The target was a TlpA family protein disulfide reductase from Pseudomonadota.

Target sequence: MRQLRFIINLKKPYLFPVSLCLLLTSMTSLADISKAPAIHLPAIEGEVDLVQLQDKLVYLDFWASWCDPCRDSFPWMAEMKEKYGSDGLEVVAVNLDKERTLADKFLDTMKVNFVVAFDASGESAEKYKLRGMPGSYLIGRDGNIQASNLGFNDRDKAKLEAALKVLLQQQ

Starting minibinder sequence: MKVEFKFDDDEITAEVLYPEKGEPYAGLLYKNGKPLGVFVIFEDGSDFILYFDLSEETKKKILKKLKKALE

Predicted complex (target, then binder):
């Protein structure tokens, strides 16, 4: 009823609980936040920084030399980079071996056309709350995690390729 | 292709980008105009939504309505 002039008329805001407005604002501002944890790691050449990849769709993979299913994911990641790299896909594979020579032996058996980074501390995996390997994350151009996957099989290949194609089209 | 449906008091919009020969249905979901996630529906009826804030029960309900709207 006095809608045009009353709505925002807070002449005496001290009489009403400011906490109610703050609660409403806080609840709405916290919804839908799924920001990808920062990545800034040494790579085979130089370093990788996830902030520098904000205009790309990022497929982030965590792997180790002792991870047998990771041997299946590497050829697929190379194929995805080949197919979609020019469309804005970036592939970043983060190694979690404590001994770099173990990672190097694994990589010698692979054809790698994507970024390989190294995190012997495991801090990045902890920030991502990685529950096993291989573990992967699709990070949109807005810097938010859009998907995650644990393990790697033929169904995972199909669903992850479908998801990245969708996300590449939405830019 | 876009389809719309109600889910509780929310309007769900699905922008379907890929049914191509031999590929699953895939696309984007929006809740009241805001991004909700990615969906993928295989020919064998298996499916998932790739958004972290939804319970599995809610995901199943949304996918059921989405599958019906795509018929």
């Amino acid at each position: 009823m006095r809608q045009l002039r009353f709505i925002i008329n807070l002449k005496k805001p001290y009489l009403f609980p400011v906490s109610l407005c703050l609660l409403l604002t806080s609840m709405t501002s916290l919804a839908d936040i799924s920001k990808a944890p920062a990545i800034h790691l040494p790579a085979i050449e130089g370093e990788v920084d996830l902030v520098q990849l904000q205009d790309k769709l990022v497929y982030l993979d965590f792997w180790a030399s002792w991870c047998d299913p990771c041997r299946d994911s590497f050829p697929w990641m190379a194929e995805m980079k080949e197919k979609y790299g020019s469309d804005g896909l970036e592939v970043v594979a983060v190694n979690l071996d404590k001994e770099r020579t173990l990672a190097d032996k694994f990589l010698d058996t692979m054809k790698v056309n994507f970024v390989v980074a190294f995190d012997a501390s495991g801090e990045s995996a902890e920030k991502y709350k990685l529950r096993g390997m291989p573990g992967s994350y699709l990070i949109g151009r807005d810097g938010n995690i859009q998907a995650s996957n644990l393990g790697f099989n033929d169904r995972d290949k199909a669903k992850l390729e479908a998801a990245l194609k969708v996300l590449l089209q939405q830019q | 292709m876009k389809v719309e449906f109600k889910f509780d008091d929310d309007e769900i919009t699905a922008e379907v980008l890929y049914p191509e020969k031999g590929e699953p249905y895939a696309g984007l979901l929006y809740k009241n105009g805001k991004p909700l996630g990615v969906f993928v529906i295989f020919e064998d009826g298996s499916d998932f939504i790739l958004y972290f804030d939804l319970s599995e029960e809610t995901k199943k309900k949304i996918l059921k309505k989405l599958k019906k709207a795509l018929e």

All structures and outcomes described here are model predictions, and none has been checked by experiment.

The first mutant carried L28F in strand 3 of the binder, where leucine lay against the target's helical residues V166 and Q170. It ranked lower than the starting design, which remained the incumbent. The complex could not be modelled with confidence, so a poor fit of the larger ring is only a possible explanation.

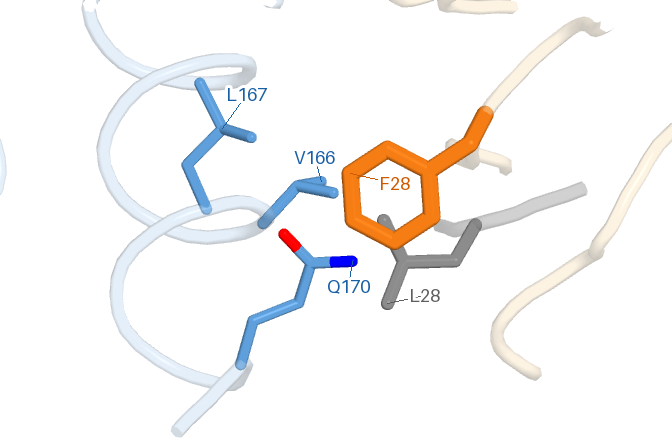
L28F is shown with the old side chain in gray, the new one in orange, and target residues V166, L167 and Q170 in blue. These views use one predicted model apiece and draw its polar contacts as dashes; a bond that most other predictions lack is treated as absent in the text.

E23K reversed the charge of a binder loop residue that formed a salt bridge with target K165. Predicted affinity was lower, and glutamate stayed. No reliable pose emerged, but exchanging an attractive charge pair for two neighbouring lysines would be expected to hurt.

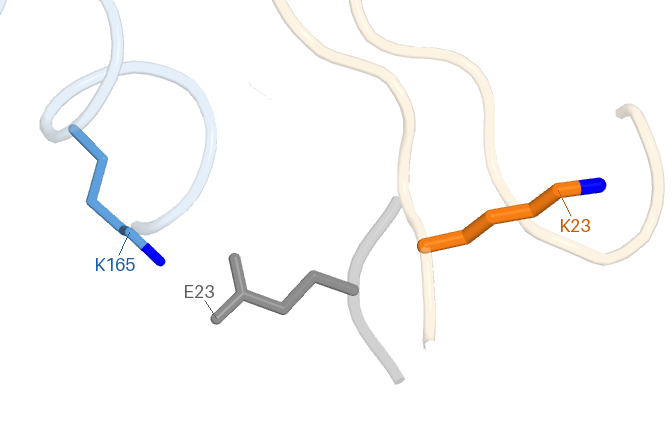
E23K is shown with target K165, with the mutant laid onto the earlier design's pose.

In strand 4, V38A shortened a binder side chain that touched target A163 and L167. This mutant was a poorer predicted binder and was dropped. Its placement on the target was uncertain; alanine was probably too small to cover that nonpolar patch of helix.

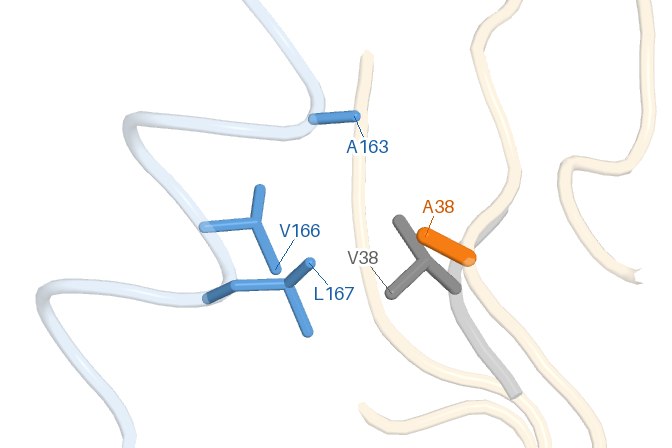
V38A is shown beside target A163, V166 and L167.

Y18F removed the hydroxyl from a strand 2 tyrosine that rested on target K165, V166 and Q169. The ranking hardly moved, and the incumbent was retained. Phenylalanine made no persistent contact with the target, suggesting that the tyrosine's contacts had contributed little.

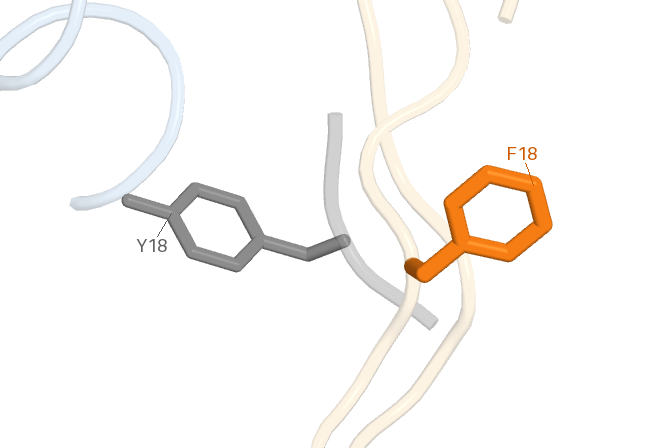
Y18F is shown with the old binder laid onto the new pose and no target residue near enough to draw.

Y51N replaced a binder loop tyrosine that only grazed target Q146. The modelled interaction got much stronger, and this mutant became the incumbent. N51 formed a backbone-to-backbone hydrogen bond with S148 in a target strand, while binder P35 gained contact with target Q146. Because the new bond used main-chain atoms, the side chain's role was probably indirect: asparagine may have let the loop settle against the strand more easily than the bulky ring had.

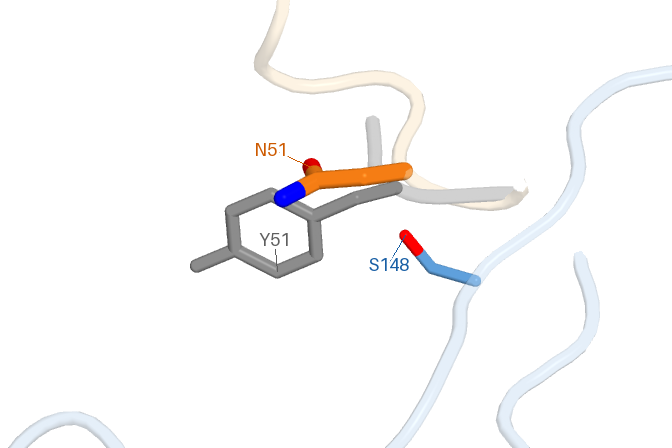
Y51N is shown with target S148, with the old binder laid onto the new pose.

L28F was then tried on the N51 background, where leucine contacted target V166, L167 and Q170. The mutant ranked far lower than the incumbent and was discarded. Phenylalanine reached the same residues, and binder L17 gained contact with target Q169, so lost contacts did not explain the result. Taken with the earlier L28F mutant, it suggested that this site suited leucine's size and shape better than a rigid ring.

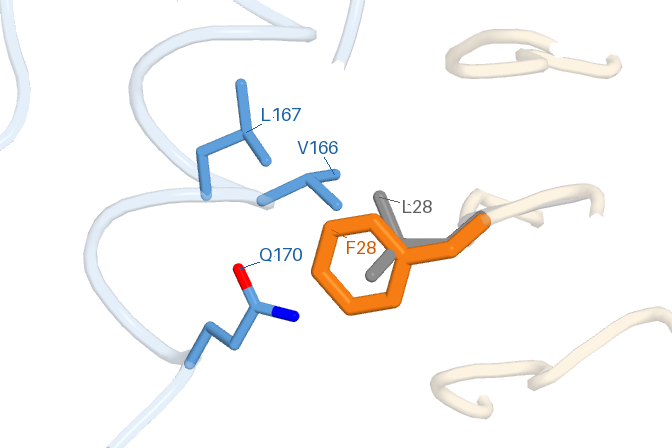
L28F on the N51 background is shown with target V166, L167 and Q170.

E23Q put a neutral amide in place of the binder glutamate that leaned on target K165 and formed a salt bridge with it. The result was inferior by the score, so E23 was kept. Glutamine held no stable contact with the target. Since it is close to glutamate in size, and lysine had also ranked lower, the negative charge was probably what mattered.

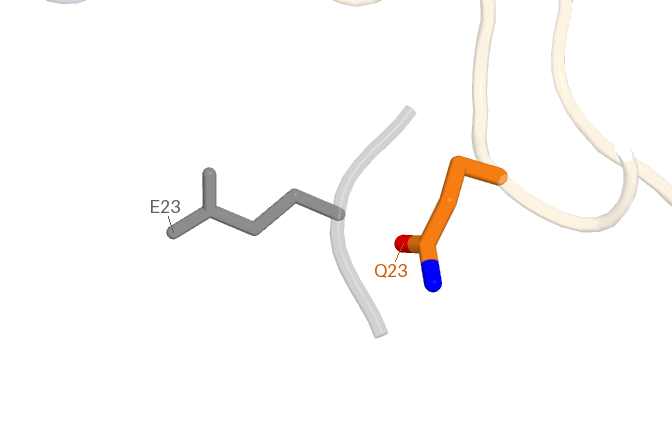
E23Q is shown with the old binder laid onto the new pose and no target residue within drawing range.

A26I enlarged a strand 3 residue of the binder that made only glancing contact with target V166. Predicted affinity was far lower, and alanine stayed. The mutant had no trustworthy pose to inspect. A branched side chain may have crowded the target helix or disturbed the binder's own packing.

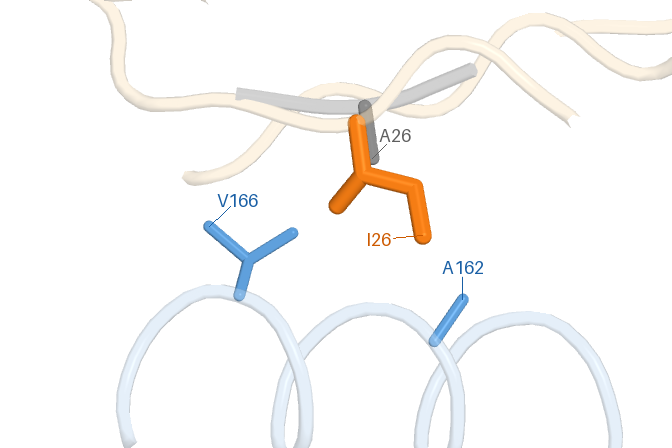
A26I is shown with target A162 and V166, with the mutant laid onto the earlier design's pose.

F52M changed a binder loop residue that touched target R131, Y137, S148, N149 and L150 and made a backbone hydrogen bond to S148. This was a better predicted binder, and Y51N/F52M became the incumbent. Methionine preserved the bond to S148 and the packing against the target's strand residues, and it now met R131 through a backbone hydrogen bond. Its flexible, nonpolar side chain may have followed this surface more readily than the ring.

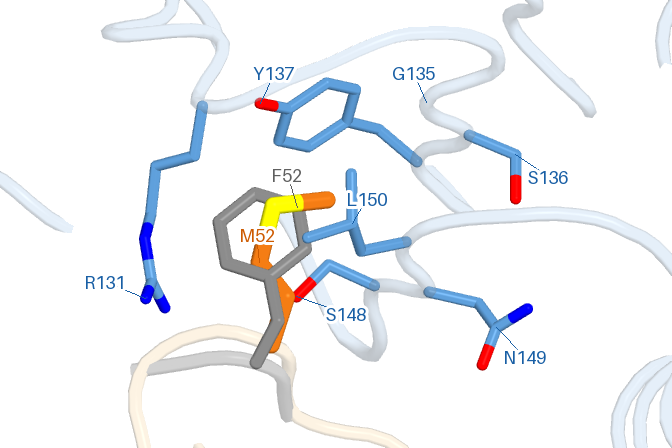
F52M is shown among target R131, G135, S136, Y137, S148, N149 and L150.

P35G removed a strand 4 proline that sat against target S34 and Q146. The modelled interaction got much weaker, and the replacement was rejected. Glycine merely brushed target D32. Both the lost packing and the exchange of a constrained backbone for a very flexible one could have contributed.

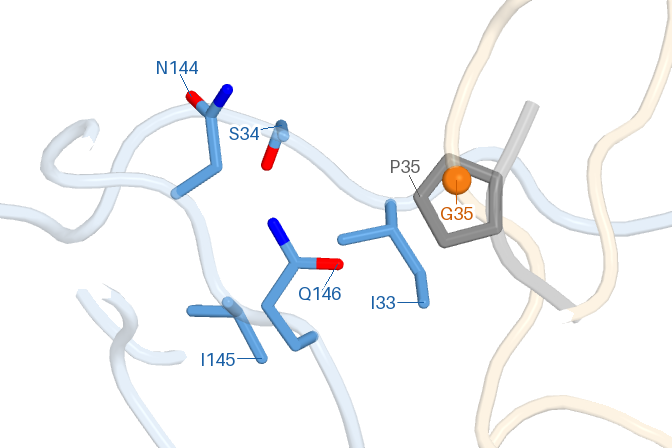
P35G is shown near target I33, S34, N144, I145 and Q146.

Y18W introduced a larger ring at binder position 18, where tyrosine now touched target Q169 and hydrogen-bonded to it. Predicted affinity was essentially unchanged, leaving the incumbent in place. Tryptophan kept both interactions and also reached target K165, while binder K34 gained contact with target I33. As with Y18F, changing the contacts here seemed to count for little.

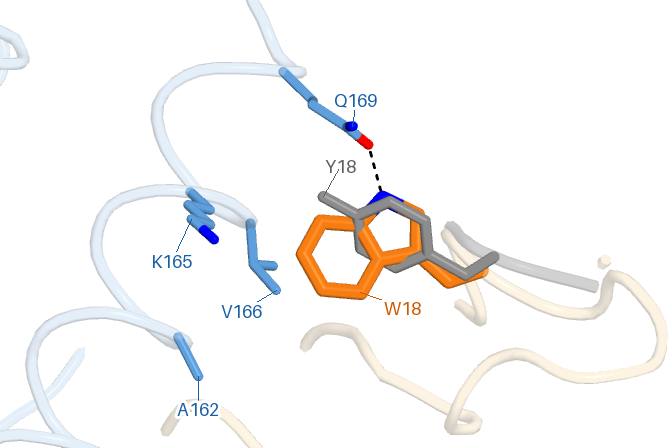
Y18W is shown alongside target A162, K165, V166 and Q169.

L50N placed a polar side chain in the binder loop, where leucine contacted target N149, K159 and L160 and shared a backbone-to-backbone hydrogen bond with S148. The mutant was far inferior by the score and was not carried forward. The backbone bond survived, but the side-chain packing disappeared. New contacts elsewhere, from binder Y30, V40 and F42 to target Q170, A162 and A158 respectively, did not compensate. Leucine's nonpolar bulk between the target's strand and helix was probably the important loss.

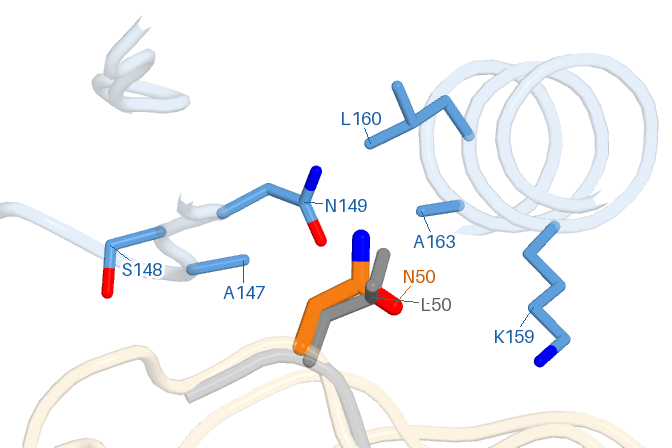
L50N is shown with target A147, S148, N149, K159, L160 and A163.

In strand 5, F48D substituted an acid for a binder phenylalanine that lay against target K159. It ranked higher, making F48D/Y51N/F52M the incumbent. Aspartate stayed in contact with K159 and added a salt bridge to it. Binder V40 and F42 also gained contact with that lysine, and F42 with target A158, while binder V38 lost target V166 and binder L50 lost target N149. Pairing the lysine's charge was the likeliest benefit, although the surrounding shifts may have played a part.

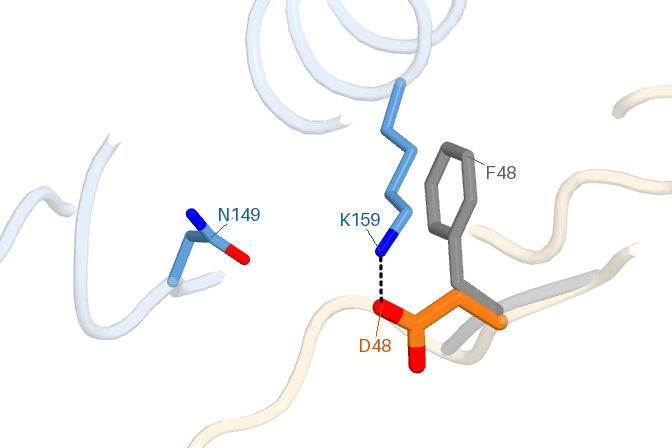
F48D is shown with target N149 and K159, with the old binder laid onto the new pose.

V40I added a carbon to the strand 4 valine that touched target K159. The mutant ranked about level with the incumbent, so valine stayed. Isoleucine kept the same contact, binder E15 gained a hydrogen bond to target Q170, and binder L50 regained target N149. The site apparently tolerated a little more bulk without rewarding it.

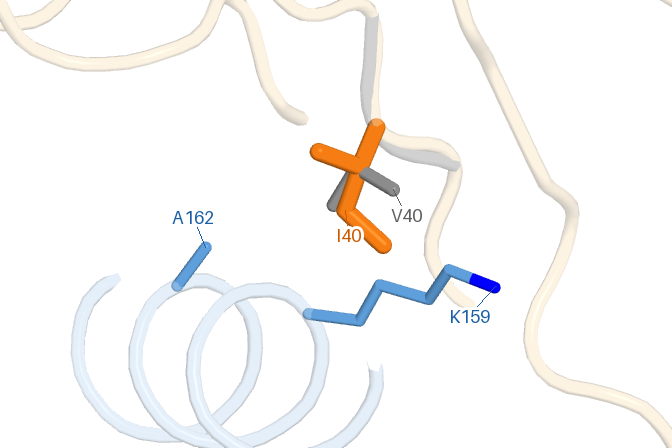
V40I is shown next to target K159 and A162.

K34R exchanged one positive side chain for another in strand 4, where the binder's lysine contacted target L30. The modelled interaction was about as strong as before, and the incumbent stood. Arginine found no lasting partner on the target, which suggested that the L30 contact was dispensable.

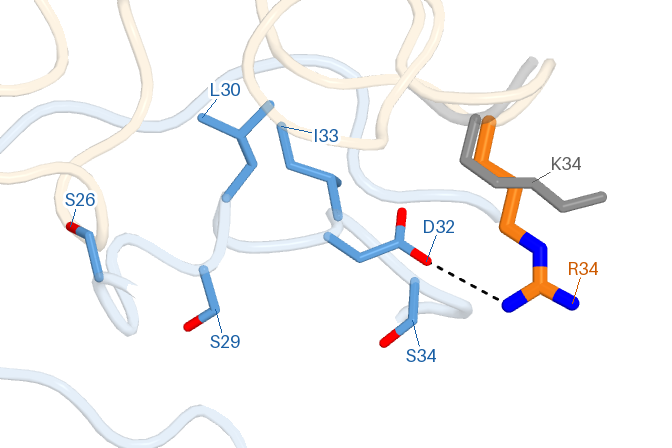
K34R is shown with target S26, S29, L30, D32, I33 and S34.

Y18L removed the aromatic ring from binder position 18, which had no consistent target contact in this incumbent. It was neither a better nor a poorer predicted binder, and tyrosine was retained. Leucine likewise made no steady contact. With phenylalanine and tryptophan also neutral, the position appeared to be peripheral to the interface.

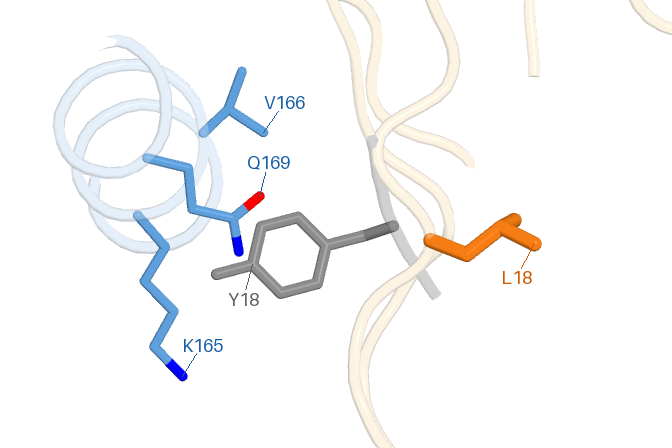
Y18L is shown near target K165, V166 and Q169.

The best design overall was F48D/Y51N/F52M. It ranked far higher than the starting design, and its interface was predicted with confidence.

Final minibinder sequence: MKVEFKFDDDEITAEVLYPEKGEPYAGLLYKNGKPLGVFVIFEDGSDDILNMDLSEETKKKILKKLKKALE

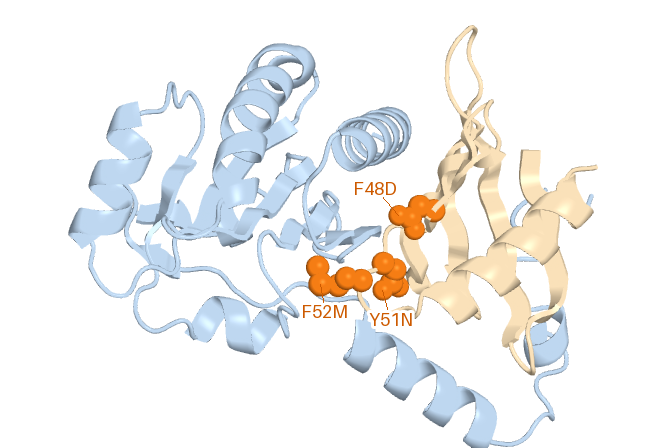
The whole final complex is shown with the target in pale blue, the binder in pale orange, and the side chains changed by F48D/Y51N/F52M as orange spheres.

The predictions favored a binder that engaged both the target strand around S148 and the helical stretch from R155 to Q170. At the strand, binder positions 50 to 52 made backbone hydrogen bonds to target S148. The preferred side chains were a nonpolar leucine at 50, reaching target K159 and L160, a compact asparagine over tyrosine at 51, and a flexible methionine over phenylalanine at 52. Nearby, proline at binder position 35 lay against target Q146 and was strongly preferred to glycine.

Along the helix, the predictions favored medium-sized aliphatic residues, binder L28 and V38, over the patch formed by target A163, V166 and L167. They also favored acids opposite the target's lysines, with binder E23 facing K165 and binder D48 facing K159. Binder D44 paired with target R155, and binder L17 and F42 added packing, but these positions were never varied. Binder positions 18, 34 and 40 accepted the replacements tried with little effect. The changes to avoid, by these predictions, were added bulk at 26 or 28, a shorter side chain at 38, glycine at 35, a polar residue such as asparagine at 50, and loss of the negative charge at 23.